# Fitting an antibody to a beta-galactosidase C-terminal domain-containing protein

This site asks a binder to handle several kinds of chemistry at once. Hydrophobic side chains lie among charged ones and exposed backbone, so covering the greasy surface risks stripping water from polar groups that then need new partners. The target is a beta-galactosidase C-terminal domain-containing protein, and the binder is an antibody Fv. Nothing here is measured: all structures and outcomes are computed predictions.

Target sequence: MPDTSNLFHVSSVLNRQSIAQHGLDWTRMGAARGIAGSRRPEVEGIFVCRGEEEVGFFLQINNTGGPVDIWSVDGVDEGSLLDNGSGLVYLPGRIPAAGVRLVRSDVPPQLGS

Starting antibody: VH: EVQLVQSGAEVKKPGASVKVSCKASGYTSTIVPYHWVRQAPGQGLEWIGGIWLYNGFAYYRRKFQGRVTMTADTSTSTVYMELSSLRSEDTAVYYCAREPSLSSPSPNALLYWGQGTLVTVSS VL: DVQVTQSPSSLSASVGDRVTITCRSSQSLLSATGYNELSWYLHKPGKAPQLLIYDASNRASGVPDRFSGSGSGTDFTLTISSLQPEDFATYYCLQTLETPWTFGQGTKVEIK

Predicted complex (target, then binder):
Amino acid sequence: MPDTSNLFHVSSVLNRQSIAQHGLDWTRMGAARGIAGSRRPEVEGIFVCRGEEEVGFFLQINNTGGPVDIWSVDGVDEGSLLDNGSGLVYLPGRIPAAGVRLVRSDVPPQLGS
Amino acid sequence: EVQLVQSGAEVKKPGASVKVSCKASGYTSTIVPYHWVRQAPGQGLEWIGGIWLYNGFAYYRRKFQGRVTMTADTSTSTVYMELSSLRSEDTAVYYCAREPSLSSPSPNALLYWGQGTLVTVSS
Amino acid sequence: DVQVTQSPSSLSASVGDRVTITCRSSQSLLSATGYNELSWYLHKPGKAPQLLIYDASNRASGVPDRFSGSGSGTDFTLTISSLQPEDFATYYCLQTLETPWTFGQGTKVEIK
Repeated sequence: MPDTSNLFHVSSVLNRQSIAQHGLDWTRMGAARGIAGSRRPEVEGIFVCRGEEEVGFFLQINNTGGPVDIWSVDGVDEGSLLDNGSGLVYLPGRIPAAGVRLVRSDVPPQLGS
Repeated sequence: EVQLVQSGAEVKKPGASVKVSCKASGYTSTIVPYHWVRQAPGQGLEWIGGIWLYNGFAYYRRKFQGRVTMTADTSTSTVYMELSSLRSEDTAVYYCAREPSLSSPSPNALLYWGQGTLVTVSS
Repeated sequence: DVQVTQSPSSLSASVGDRVTITCRSSQSLLSATGYNELSWYLHKPGKAPQLLIYDASNRASGVPDRFSGSGSGTDFTLTISSLQPEDFATYYCLQTLETPWTFGQGTKVEIK
């Protein structure tokens, strides 16, 4: 049985099909807007949430303009995560499709409020 | 241990409103949805709607649209369901339920349930 | 809306019997990531419903081995391999692929 994961990734629902087919690969996720509306990825890697508290932070700052998905992430060594300089962490690689599971879909945006 | 405790039984007349509360304790999360389900006497379970605690976004089965309002108070980990313009057909046991935390392998399931609140609508 | 229909509506059985309940959906319940959005619940009068099976085939924590779920897409089955006295109850399937979430009509399992 797979372990209960404490690592997650939050992404626009527009990336759902790509993540399901290819896993998490920052070069394939398109130009989905980053935190604060950046047109470029903030980092060359995959943002990772450590526990529900960090998921909650990403949901509060969601600037995608639409619903997001929450993915559980498996097979990632927490020691390999890098700090982006603002207290957020990312994996400077990719996570194969077998290492991700959609655990909540269509989480409504907060930005419309 | 997550527990959901609902407010007590209510007796109402047709045309009135009822507001049922559901307070969560134990490990509580603001980012998983709560749901309301009812069972009228002799009938099956009926999903009424759900609410996301962190932003208060609620969504309802169409037949209840306009008569039901779900709200949340994140400071007390409490969700509410208010049903207005009550009819005798609204006599039922009303349950709140919560989905598991994100770390659980059972997403989109109703794992935690309140004890139920009997609402009786009679003249 | 997605409709789910259970069969049978009721059945009579004895302790030790194997019981099979089916749930049929009006459309496939497979998610984009290949999980079946179908769960099974047990409900006794005066008690809250209890989750038995999630993702069509996985037992919830604390649920006895005699309960199993199977099926994919549109056709699903709950099986109780050897019915116990505490298993006389009404069983429901629930589809969670899309809102509104919809329960089956229920299957009442009664003492023969």

Numbering is sequential along each chain. In the starting design, which serves as the first lead, heavy-chain Leu102 nestles among the target's Phe8, Glu52, Val55, Ile70 and Arg104. Aromatic residues of CDR-H2 cover the target loop around Pro108, while heavy-chain Glu99 and light-chain Asp55 form salt bridges with target Arg104 and Arg101, respectively.

1. Introduced into the starting design, aspartate in place of heavy-chain Ser101 and phenylalanine in place of heavy-chain Leu102 produce a loss in predicted binding. In this stretch of CDR-H3, the serine only grazes target Glu52 and Arg104, whereas the leucine is well surrounded. The variant has no reliable modelled pose. The ring may be too bulky, or the acid may repel Glu52, but this pairing cannot separate the two.

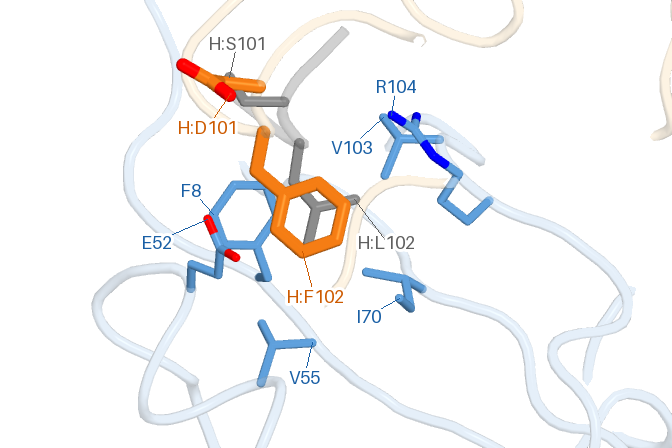
Heavy-chain Ser101 to aspartate and Leu102 to phenylalanine near target Phe8, Glu52 and Arg104, with old side chains gray, new ones orange and target residues blue. The close-ups each come from a single predicted structure, whose polar contacts are dashed; the description keeps to bonds found in a majority of the models.

2. Aspartate in place of heavy-chain Leu102, with phenylalanine in place of light-chain Tyr35: predicted binding deteriorates sharply versus the current lead. No trustworthy pose emerges. Burying a carboxylate among hydrophobic residues and beside target Glu52 is a likely cost, though removing the hydroxyl from the tyrosine, which rests against target Arg101, could contribute.

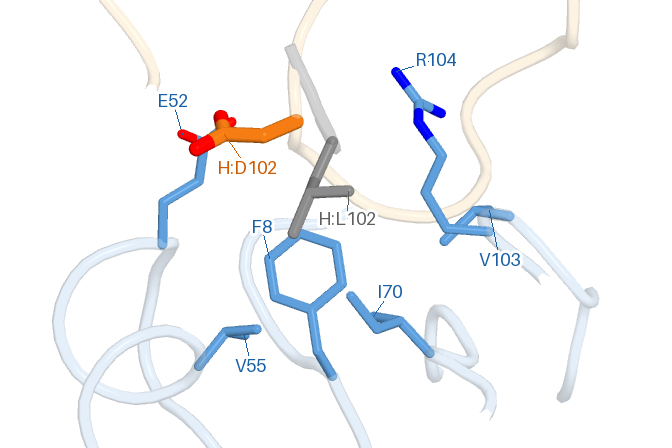
Aspartate in place of heavy-chain Leu102, overlaid on the earlier pose among target Phe8, Glu52, Val55 and Ile70.

3. With phenylalanine in place of heavy-chain Tyr54 and tyrosine in place of heavy-chain Phe57, the antibody is predicted to bind more readily. In effect, a hydroxyl moves across CDR-H2. Position 54 keeps target Leu59 and Val107 but gives up Gln110 and a hydrogen bond to the Pro108 backbone, which heavy-chain Asn55 now bonds instead. The new tyrosine touches target Leu111 as well as Pro108. Either mutation could be responsible, and both are carried forward.

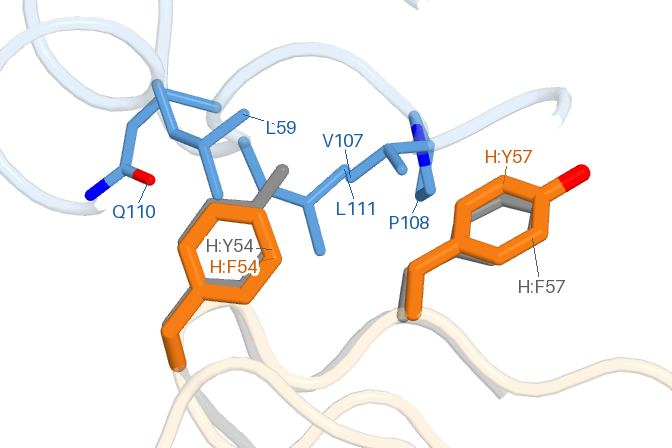
Heavy-chain Tyr54 to phenylalanine and Phe57 to tyrosine, with target Leu59, Val107, Pro108 and Leu111.

4. Phenylalanine in place of heavy-chain Tyr27 and arginine in place of heavy-chain Asn55 render the modelled antibody far less sticky toward the target. In the current lead, the tyrosine hydrogen-bonds to target Glu52, and the asparagine to the backbone of target Pro108 and Pro109. Phenylalanine lacks the hydroxyl and arginine is much longer, so both attachments may suffer, although the variant cannot be placed with confidence.

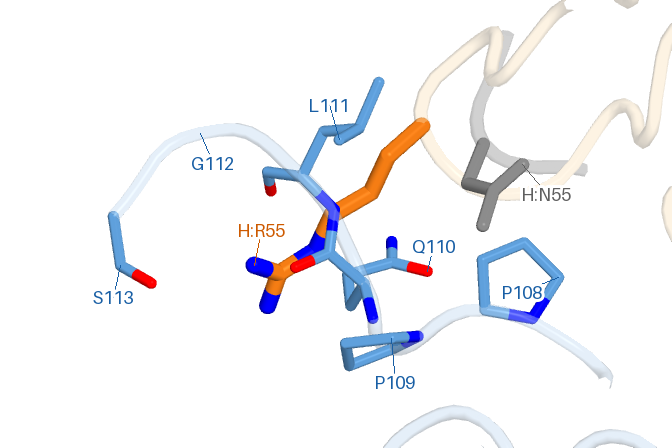
Arginine in place of heavy-chain Asn55, overlaid on the earlier pose beside target Pro108, Pro109 and Gln110.

5. Introduced into the current lead, asparagine in place of heavy-chain Leu102 and glutamine in place of light-chain Tyr35 lower predicted binding. The asparagine adds hydrogen bonds to target Glu52 and Arg104 but loses Val55 and Ile70, while the glutamine still lies against target Arg101. Heavy-chain Ser29 also loses its bond to Glu52. Plausibly, the new polar contacts do not repay the lost hydrophobic packing.

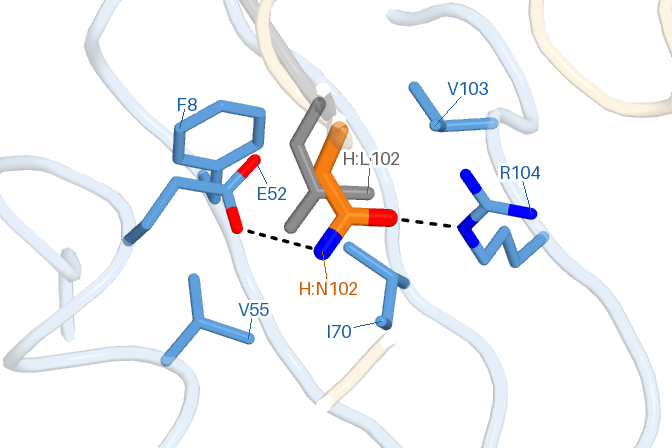
Asparagine in place of heavy-chain Leu102, with target Glu52, Val55, Ile70 and Arg104.

6. Leucine in place of light-chain Glu37, with phenylalanine in place of light-chain Trp101: predicted binding improves over the current lead. Position 37, in CDR-L1, only brushes target Arg101 before and after, and neither aromatic at the CDR-L3 position makes a lasting target contact. Direct contacts do not explain the gain, though a new hydrogen bond from heavy-chain Asn108 to the target's Val103 backbone suggests the loops settle differently. Both mutations are kept.

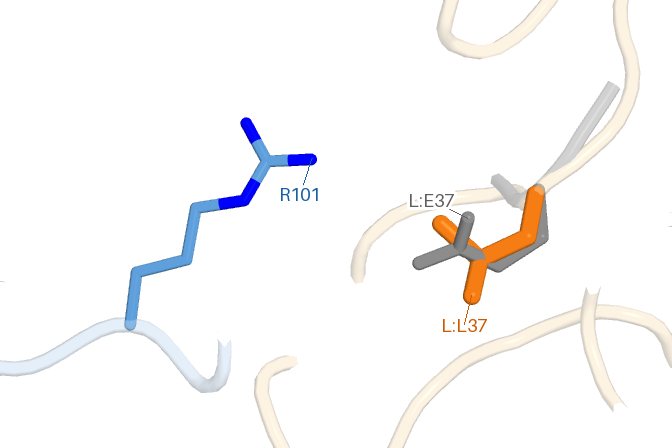
Leucine in place of light-chain Glu37, near target Arg101.

7. Given glutamine in place of heavy-chain Asn55 and asparagine in place of heavy-chain Pro105, the antibody is expected to bind less readily. Glutamine, one methylene longer, keeps the bond to the target's Pro108 backbone but misses Pro109. Position 105 trades contact with target Thr4 for a backbone hydrogen bond to target Arg101, and heavy-chain Asn108 loses its recent bond. Altered reach or a looser CDR-H3 could each account for the decline.

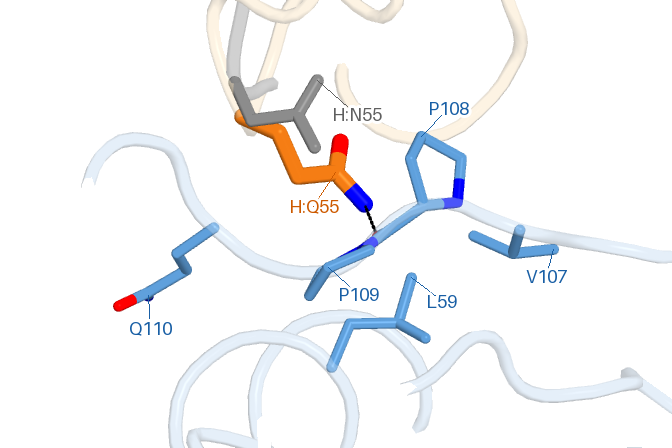
Glutamine in place of heavy-chain Asn55, with target Pro108, Pro109 and Gln110.

8. Glycine in place of heavy-chain Pro100 and aspartate in place of heavy-chain Ser101 leave the modelled antibody about as sticky as before. Glycine preserves the backbone hydrogen bond to target Arg104. The aspartate sits near the like-charged target Glu52, and heavy-chain Tyr27 loses its bond there, perhaps offset by a new one between heavy-chain Asn108 and target Arg101. Neither mutation is kept, but the tolerance of aspartate hints that phenylalanine was the greater burden in variant 1.

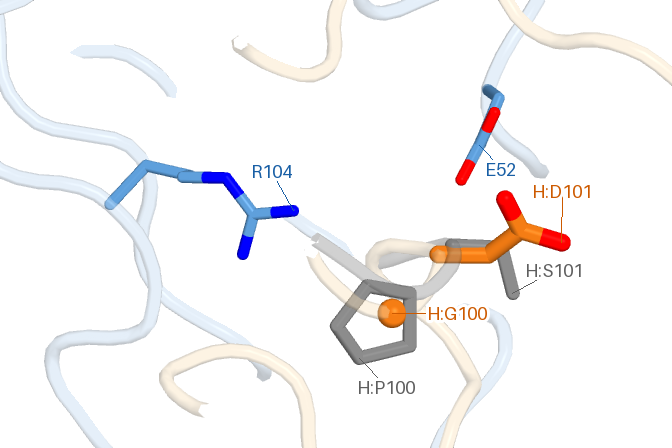
Heavy-chain Pro100 to glycine and Ser101 to aspartate, with target Glu52 and Arg104.

9. Introduced alone, tryptophan in place of light-chain Thr33 produces a loss in predicted binding. The threonine touches target Trp71, Arg101 and Leu102 and hydrogen-bonds to that leucine's backbone. Tryptophan reaches target Arg16 and Ala20 but forfeits the bond and the Arg101 contact, while light-chain Ala32 leaves Arg16. A small hydroxyl side chain seems to suit this target strand better than a broad ring.

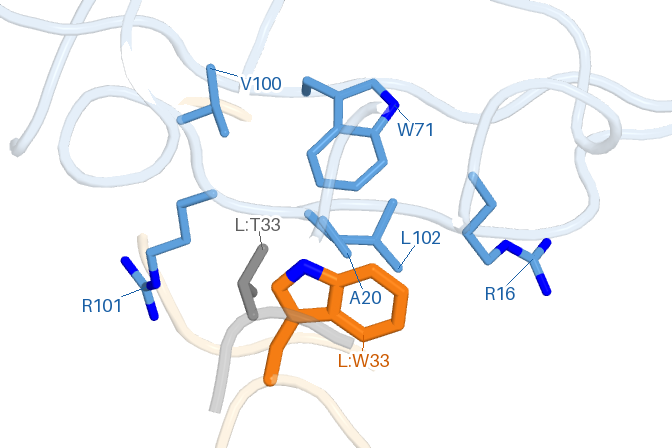
Tryptophan in place of light-chain Thr33, with target Arg16, Ala20, Trp71 and Leu102.

10. Phenylalanine in place of heavy-chain Asn55: computed binding deteriorates versus the current lead. The ring lies against target Leu59, Gln60 and Gln110 but cannot replace the amide's hydrogen bonds to the Pro108 and Pro109 backbone. Heavy-chain Trp52 and Phe54 also each lose a contact with that loop. This single mutation supports the idea that the asparagine helps hold CDR-H2 in register.

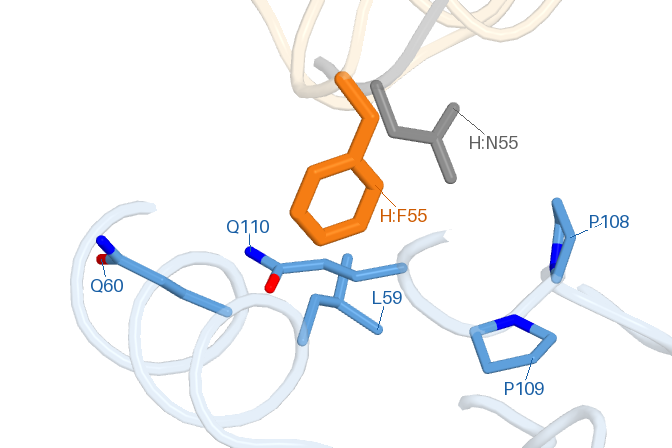
Phenylalanine in place of heavy-chain Asn55, with target Leu59, Gln60, Pro108 and Gln110.

11. With valine in place of heavy-chain Trp52 and glutamate in place of light-chain Thr33, the antibody is predicted to bind far less readily. Its pose is too uncertain to read. Valine probably cannot span the tryptophan's footprint on target Arg104, Val107 and Pro108, and a charged glutamate cannot donate a hydrogen bond as threonine can. Their shares of the loss are unknown.

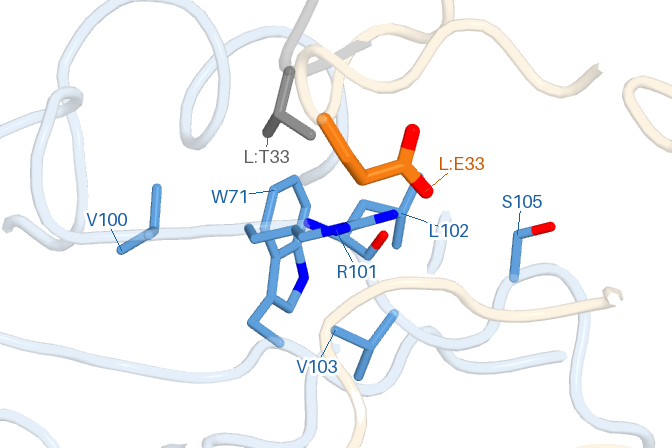
Glutamate in place of light-chain Thr33, overlaid on the earlier pose near target Trp71, Arg101 and Leu102.

12. Threonine in place of heavy-chain Ser29 and arginine in place of heavy-chain Tyr57 make the antibody no more or less sticky in the prediction. Threonine maintains the hydrogen bond to target Glu52. Arginine, like the tyrosine, lies along target Pro108 and Leu111, and adds a bond to the Pro109 backbone. Both appear to do their predecessors' jobs, and the current lead stands.

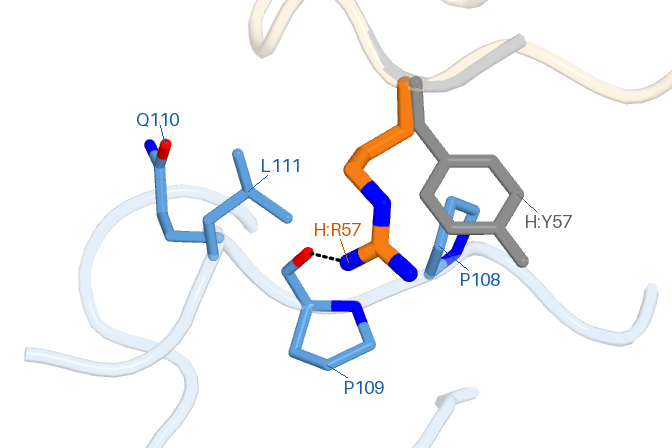
Arginine in place of heavy-chain Tyr57, with target Pro108, Pro109 and Leu111.

13. Introduced together, methionines in place of heavy-chain Ile31 and Ser101 reduce predicted binding. The isoleucine, in CDR-H1, fits against Glu52, Val55 and Leu59 on a target helix, whereas its replacement touches only Gly56. Heavy-chain Met101 now leans on target Glu52, which loses its bond to heavy-chain Tyr27. Poorer helix coverage and crowding around the glutamate are both plausible causes.

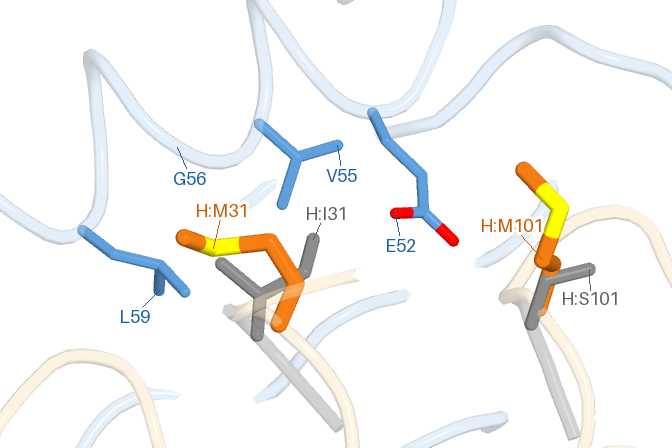
Methionines in place of heavy-chain Ile31 and Ser101, with target Glu52, Val55, Gly56 and Leu59.

14. Asparagine in place of light-chain Ser31: predicted binding improves over the current lead. The serine has no persistent target contact, but asparagine hydrogen-bonds to the backbone of target Leu102, which light-chain Thr33 also engages. The longer side chain apparently bridges a gap that serine cannot, and the mutation is kept.

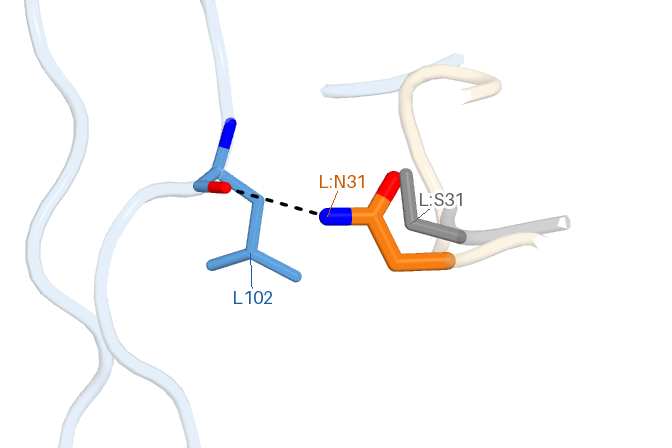
Asparagine in place of light-chain Ser31, beside target Leu102.

Variant 14 is the best design overall, combining heavy-chain Phe54 and Tyr57 with light-chain Asn31, Leu37 and Phe101. Its predicted binding is far better than the starting antibody's, and its interface is modelled with moderate confidence.

Final antibody: VH: EVQLVQSGAEVKKPGASVKVSCKASGYTSTIVPYHWVRQAPGQGLEWIGGIWLFNGYAYYRRKFQGRVTMTADTSTSTVYMELSSLRSEDTAVYYCAREPSLSSPSPNALLYWGQGTLVTVSS VL: DVQVTQSPSSLSASVGDRVTITCRSSQSLLNATGYNLLSWYLHKPGKAPQLLIYDASNRASGVPDRFSGSGSGTDFTLTISSLQPEDFATYYCLQTLETPFTFGQGTKVEIK

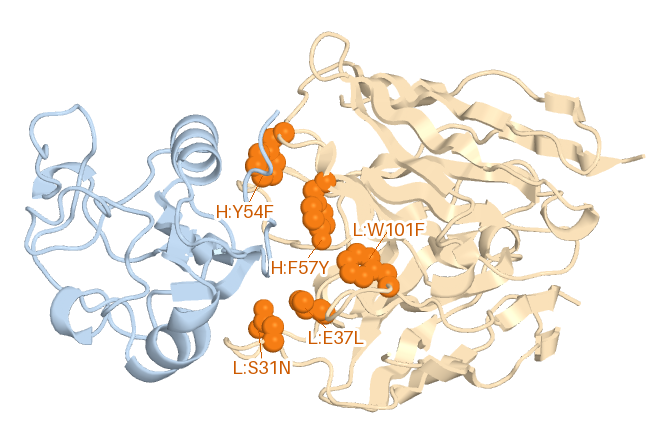
The final complex, with the target pale blue, the antibody pale orange and side chains that differ from the start as orange spheres.

At the center of this site, the predictions favor branched hydrophobic residues: heavy-chain Leu102 against target Phe8, Val55 and Ile70, and heavy-chain Ile31 along the target helix. The surrounding charges have polar partners. Hydroxyls at heavy-chain positions 27 and 29 meet target Glu52, while heavy-chain Glu99 and light-chain Asp55, neither of them varied, pair with target Arg104 and Arg101.

Farther out, the predictions favor short polar side chains that reach target backbone: heavy-chain Asn55 at Pro108 and Pro109, and light-chain Asn31 and Thr33 at target Leu102. Heavy-chain Trp52, Phe54 and Tyr57 supply broad surfaces for the target loop, with arginine apparently tolerated at 57. Light-chain Leu37 and Phe101 are favored as a pair, probably for indirect reasons.

The predictions argue most directly against large aromatics at heavy-chain 55 and light-chain 33, where new packing comes at the price of hydrogen bonds to the backbone. Paired mutations also suggest avoiding polar, charged or aromatic residues at heavy-chain 102, and a small side chain at heavy-chain 52.